Minibinder variants against a putative pre-16S rRNA nuclease from Halarsenatibacteraceae

Target sequence (possibly one domain of the protein): MRVLAIDYGQKRVGLAISDRLGITAQPYKTIINESREELIEELAEIIKKNDITEVVIGLPLHMNGTEGERAEKSRILATELEDALNISVFLQDERLSSAEVEKVMLAGDLSRAKRRAKRDKLAASIILRTYLANRKGGN

Starting binder, 67 residues: SKVEEYEAELEVLDNIIIRLLVDKVFLAEEMKTGSKKARREYRATMKTLRAVVRKEKEVDALLARAQ

Structure prediction before any mutation:
Amino acid sequence: MRVLAIDYGQKRVGLAISDRLGITAQPYKTIINESREELIEELAEIIKKNDITEVVIGLPLHMNGTEGERAEKSRILATELEDALNISVFLQDERLSSAEVEKVMLAGDLSRAKRRAKRDKLAASIILRTYLANRKGGN
Amino acid sequence: SKVEEYEAELEVLDNIIIRLLVDKVFLAEEMKTGSKKARREYRATMKTLRAVVRKEKEVDALLARAQ
């Protein structure tokens, strides 16, 4: 049992991966989002290579809980992955992680360029850790 | 090569920094409940984070010179 977390972005997609027991969240990589078809192909290769059994995609809600364009695109990606790969895909509310990521990155002693480079994998890692904690606590 | 070695070290450091930043986020949330253990762990995390970021800067400089 291994979980892949996806922080979907217009230009870049951040990835985090769990251990095989589904307990810990590890940063994995950032990939370039050139087209939806290329993105799905690359995700399919990652899923196969790493024996991923579940996917969680961050759901970037507005702070009042409403959905915008990014949330809609995340839902579409989830459906496309389920259809293409016959794999379970879940959505994880990102509201708190987005605000905390910015605070954490600014409080660090990192340059602006380094903060930007780490943002996607950090966001994906937080999505994954939150998902694993909720799943473990709910079962 | 030296460039490849530095790039590999930066990838390792990058992942360590990201894991420490994730810990920081969750510890900060836990501290809101009044946990003194979380506060101690947060301070230790910050100390380690500063050390690793310092190491990353050193390796960045070495990579820049090797290019």

The site is mostly helical. It combines nonpolar target residues (P27, V104, L122, I126) with basic ones (K114, K118, K121, R129), the acidic E100 and a loop carrying D109 and L110. The binder's first helix lies across the nonpolar surface, and its second meets the loop and K114.

All structures and binding changes described here are computed predictions, not experimental observations. Each variant mutates the baseline, meaning the best design so far, and is compared with it.

Variant 1. D14S shortens and neutralizes a first-helix aspartate that rests against target K118 and forms salt bridges with K118 and K121. The bottom line is improved predicted binding. S14 gives up the salt bridges and hydrogen bonds to K118. A small hydroxyl may satisfy the lysine without the cost of stripping water from a carboxylate. D14S enters the baseline.

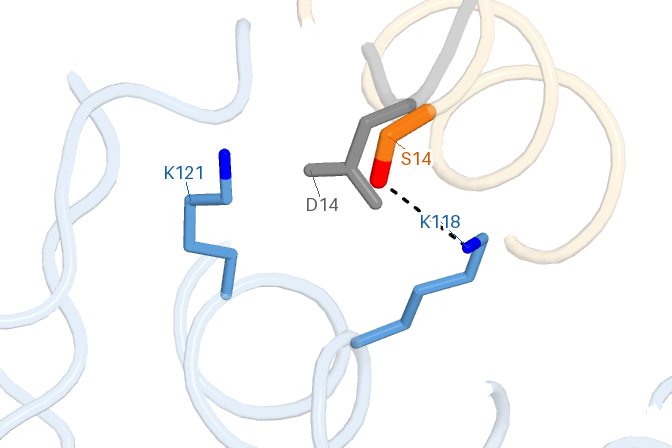
D14S beside target K118 and K121, with the old side chain in gray, the new one in orange and target residues in blue. In every panel, a dashed line is a polar contact in that particular model; some don't hold up in repeat predictions, and the text doesn't count them.

Variant 2. E56Q removes the charge from a second-helix glutamate that lies along target K114 and pairs with both K114 and K118. Looking at E56Q, the predicted verdict is strongly unfavorable. The variant has no reliable docked position. Glutamine is nearly the same shape as glutamate, so the negative charge is probably what matters here. E56 stays.

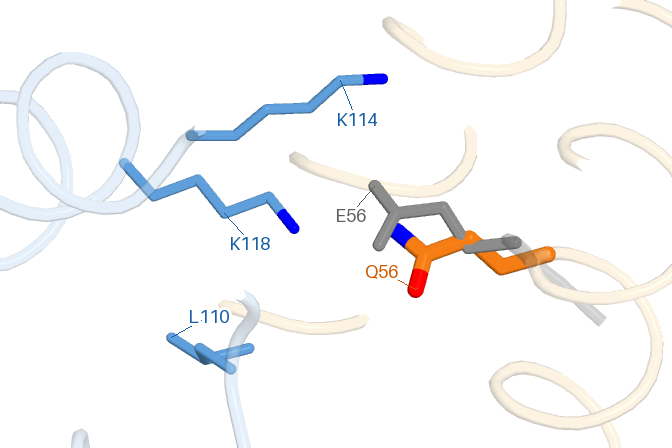
E56Q with target L110, K114 and K118.

Variant 3. F26Y adds a hydroxyl to a first-helix ring that sits against target I126 and R129. The model says F26Y greatly weakens the interface. Y26 keeps R129 but loses I126, and binder V53 and E56 lose their packing against target D109 and K114. Binder S14 moves its hydrogen bond from target K118 to K121. The hydroxyl may fit poorly here, shifting the whole binder. F26 stays.

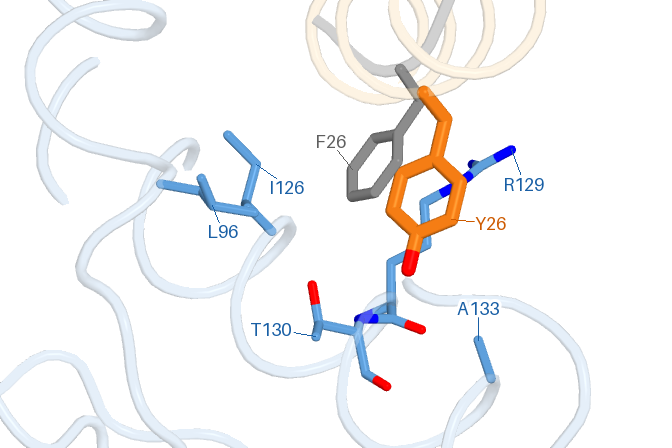
F26Y with target L96, I126, R129, T130 and A133.

Variant 4. V22E puts an acid in place of a first-helix valine that touches target I126. In silico, V22E should lower affinity sharply. The model cannot place this binder with confidence. Although target R129 is nearby, the likely problem is a longer, charged side chain forced against nonpolar surface. V22 stays.

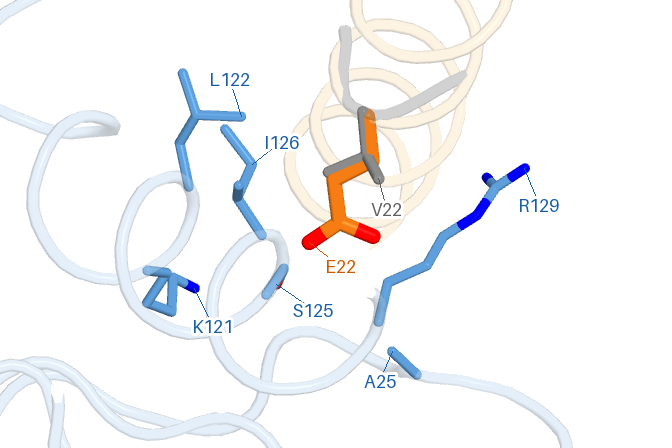
V22E laid onto the baseline's pose, with target A25, K121, L122, S125, I126 and R129.

Variant 5. K57N replaces a second-helix lysine that, in the baseline, hydrogen bonds to the backbone of target D109. The bottom line on K57N is better predicted binding. N57 only grazes target K114, while on the first helix binder V22 gains contact with target R129 and F26 with T130. Removing a long, positive side chain near K114 may ease repulsion and let the binder settle. The baseline becomes D14S+K57N.

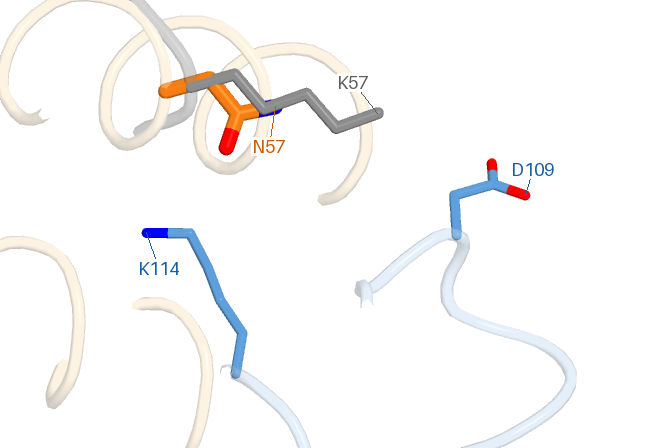
K57N with target D109 and K114.

Variant 6. N57W puts a large aromatic ring in place of that asparagine, which just brushes target K114. For N57W, the computed verdict is unfavorable. W57 lies against target D109, but binder F26 loses target T130. A ring offers little to an acidic loop residue, and its bulk may disturb how the binder sits. N57 stays.

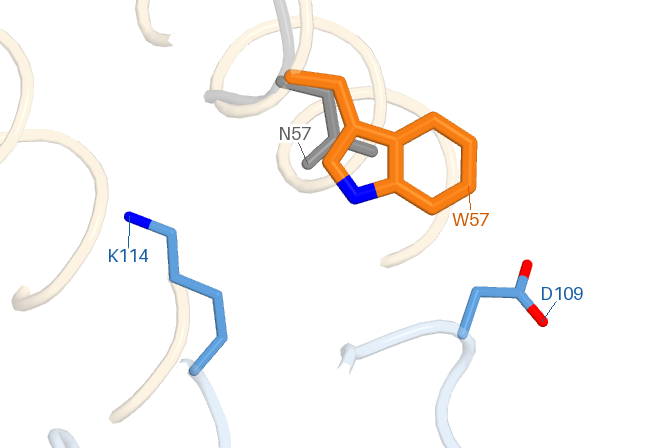
N57W with target D109 and K114.

Variant 7. I17D makes an acid of a first-helix isoleucine that leans on target K118. The model predicts a much weaker interface. D17 keeps that contact and adds a salt bridge to K118, but binder S14 loses its hydrogen bond to the same lysine. Binder V53 and E56 also lose their packing on target L110 and K114. The ion pair apparently cannot replace the fit of isoleucine, and I17 stays.

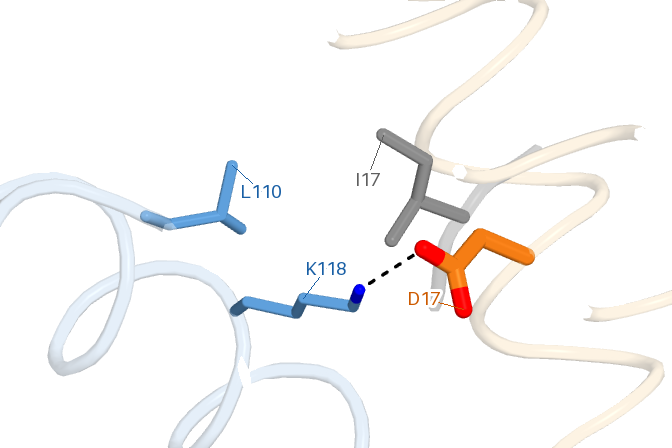
I17D with target L110 and K118.

Variant 8. E56R reverses the charge of the glutamate that pairs with target K114 and K118. In silico, E56R should reduce affinity substantially. No dependable arrangement of the complex emerges. Arginine would face lysines of its own charge, and together with E56Q this suggests that the position needs an acid. E56 stays.

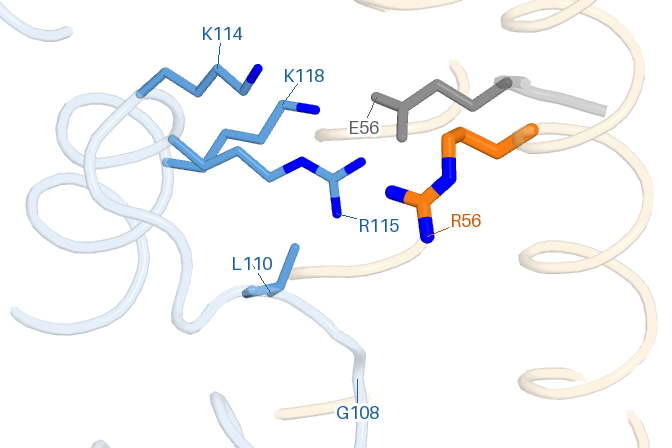
E56R with target G108, L110, K114, R115 and K118.

Variant 9. I17L swaps the isoleucine against target K118 for its isomer, which branches farther from the backbone. The bottom line is much poorer predicted binding. L17 touches target K118 and L110, binder R19 reaches target Q26, and binder N57 hydrogen bonds to target K114. However, binder L21, V22 and F26 lose target L122, S125 and T130, respectively. Since both leucine and aspartate fare badly, isoleucine's particular shape probably helps seat the first helix. I17 stays.

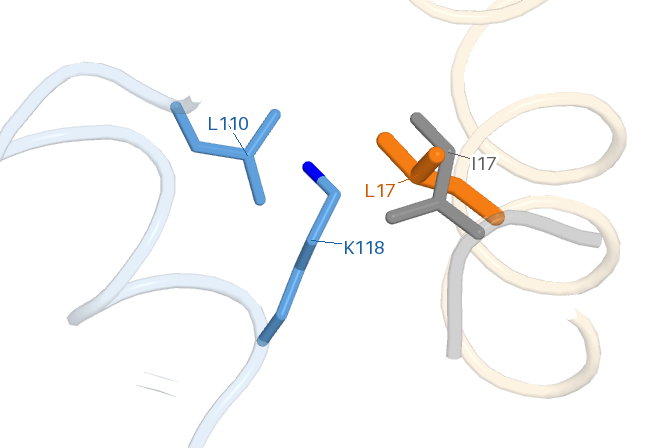
I17L with target L110 and K118.

Variant 10. E29Y replaces a first-helix glutamate that sits close to the like charge of target E100. Looking at E29Y, the predicted verdict is neutral. Y29 hydrogen bonds to the backbone of target L96 and rests on S97 and E100, while binder E11 loses its salt bridge with target K121. The gains may be offset by that loss, or may count for little at the edge of the site. E29 stays.

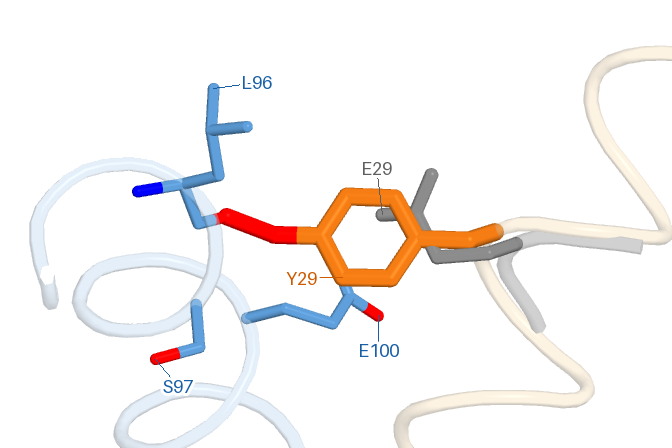
E29Y with target L96, S97 and E100.

Variant 11. E29S puts a small polar residue at the same position beside target E100. The model says E29S leaves the interface about as strong as before. S29 has no lasting contact with the target, and the salt bridge from binder E11 to target K121 is again lost. With glutamate, tyrosine and serine faring alike, neither the repulsion nor the size of this side chain seems decisive. The baseline is unchanged.

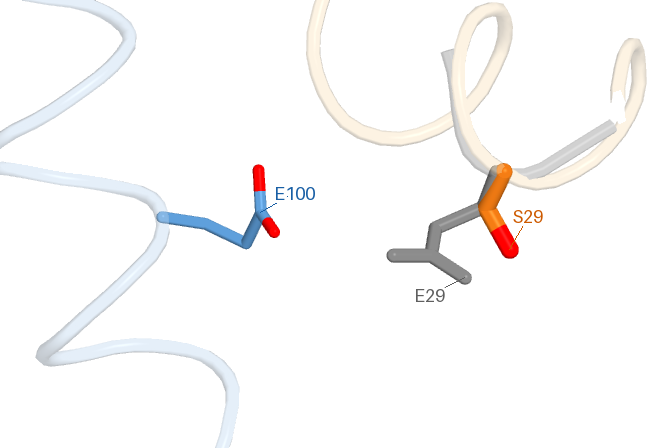
E29S with target E100.

Variant 12. K24I replaces a first-helix lysine that only skims target V104, A107 and G108. In silico, K24I should not appreciably alter affinity. I24 sits against V104, and binder L21, V25 and M46 gain contacts with target M105, V101 and A107, respectively. The contacts do not explain why this extra nonpolar packing brings no benefit. K24 stays.

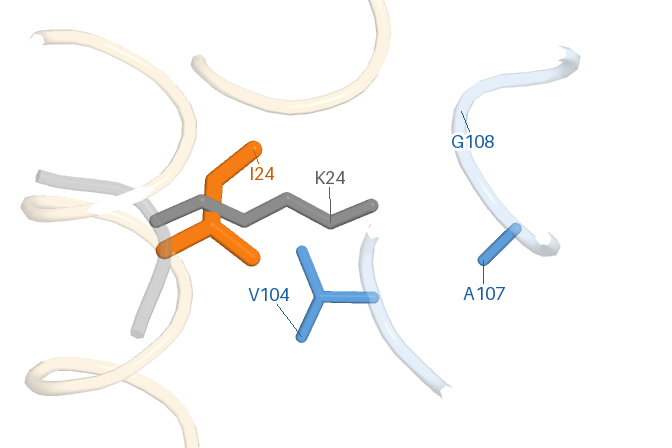
K24I with target V104, A107 and G108.

Variant 13. I18Y enlarges a first-helix isoleucine nestled among target P27, K118, K121 and L122. The bottom line on I18Y is far poorer predicted binding. Y18 touches the same residues, and binder L21, V25 and L49 pick up target M105, I126 and G108. But binder N15 loses its hold on target P27 and K121, and binder E11 loses K121 too. The ring is probably too large for the space and displaces this end of the helix. I18 stays.

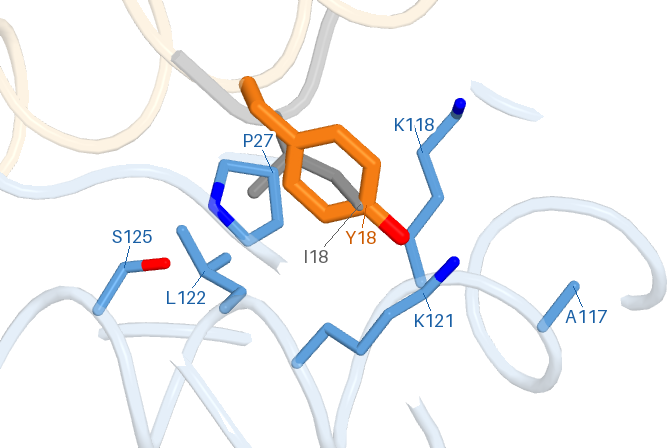
I18Y with target P27, A117, K118, K121, L122 and S125.

Variant 14. I18V trims a carbon from the same isoleucine, between target P27, L122, K118 and K121. For I18V, the computed verdict is unfavorable, though less so than for tyrosine. V18 keeps the same neighbors, but binder S14 loses its hydrogen bond to target K118 and binder F26 loses target T130. Valine has suitable chemistry but probably underfills the space. I18 stays.

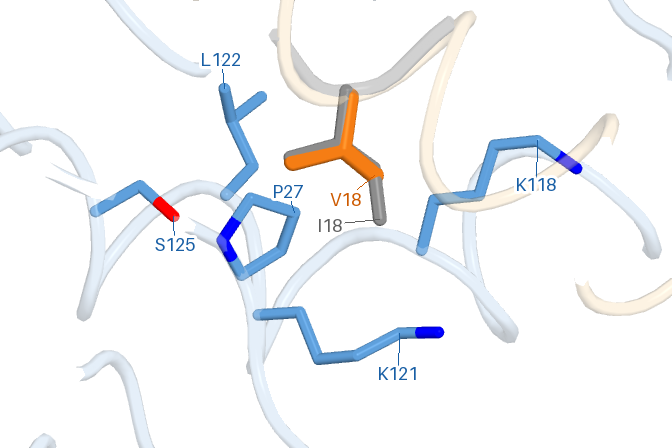
I18V with target P27, K118, K121, L122 and S125.

Variant 15. N57F places a phenyl ring where the second-helix asparagine lightly meets target K114. The model says N57F weakens the interface severely. F57 finds no stable partner, and binder S14, V22 and F26 lose their contacts with target K118, S125 and T130. As with tryptophan, an aromatic ring seems ill suited to this charged edge, though the contacts leave unclear why the effect reaches so far. N57 stays.

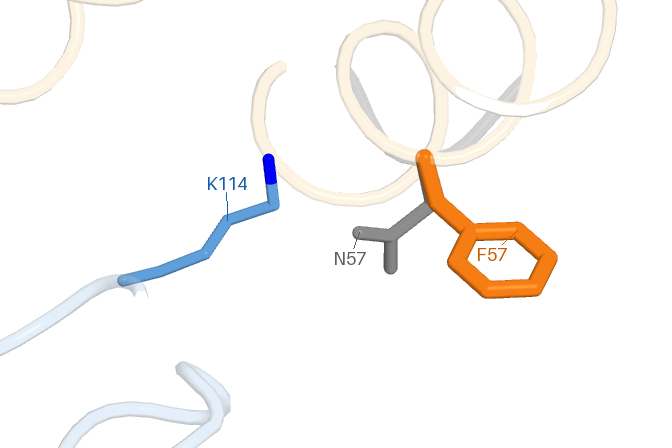
N57F with target K114.

Variant 16. I18Q introduces a polar amide where isoleucine meets target P27, L122, K118 and K121. In silico, I18Q should lower affinity greatly. The prediction yields no trustworthy binding mode. Burying an amide against nonpolar surface is probably costly, and the three substitutions here together point to a need for a snug aliphatic side chain. I18 stays.

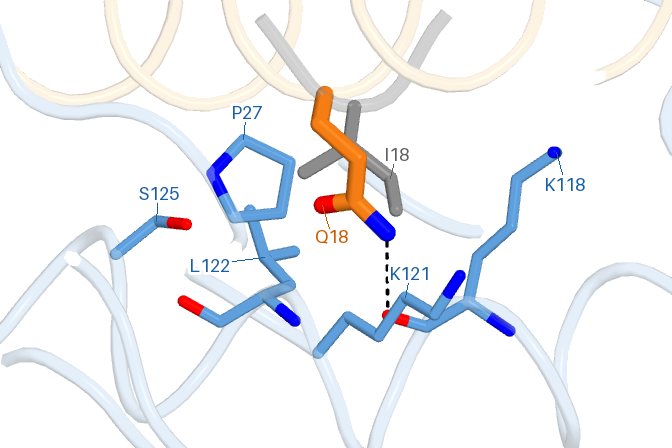
I18Q with target P27, K118, K121, L122 and S125.

The best design overall is D14S+K57N. It has a confidently modelled interface and is predicted to bind far better than the starting binder.

Final binder: SKVEEYEAELEVLSNIIIRLLVDKVFLAEEMKTGSKKARREYRATMKTLRAVVRKENEVDALLARAQ

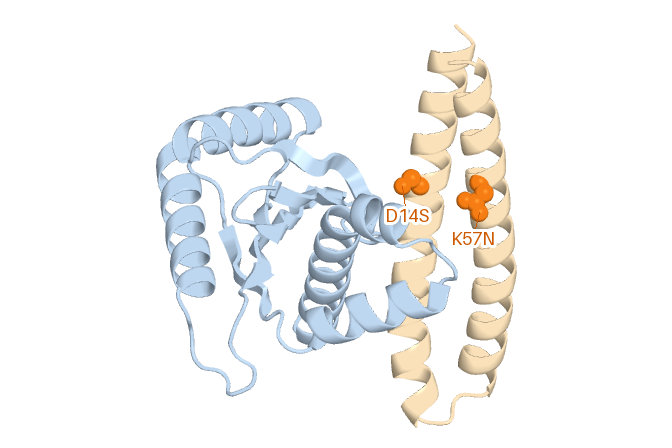
The final complex, with the target in pale blue, the binder in pale orange and the side chains that differ from the start as orange spheres.

Against this target, the predictions favor a closely fitted nonpolar face on the binder's first helix. That means isoleucine at 17 against target K118, isoleucine at 18 among target P27, K118, K121 and L122, valine at 22 by target S125 and R129, and phenylalanine at 26 against target R129 and T130. Binder L21 and V25 extend this face over target V104, but are not tested by mutation.

On the second helix, the predictions favor an acid at binder position 56, paired with target K114 and K118. Binder E11, D23, R50 and D60 form further, untested salt bridges with target K121, R129, D109 and K114, respectively. Charge pairing does not help everywhere, however: small, neutral, polar residues do best among those tried at binder positions 14 (serine) and 57 (asparagine). Positions 24 and 29 tolerate the changes tried, with no predicted gain.

The changes to avoid are added charge or polarity on the nonpolar face, loss of the acid at 56 and aromatic rings at 18 or 57. Even conservative swaps such as I17L, I18V and F26Y lower predicted binding, and a new contact at the mutated position is a poor guide unless the rest of the interface holds.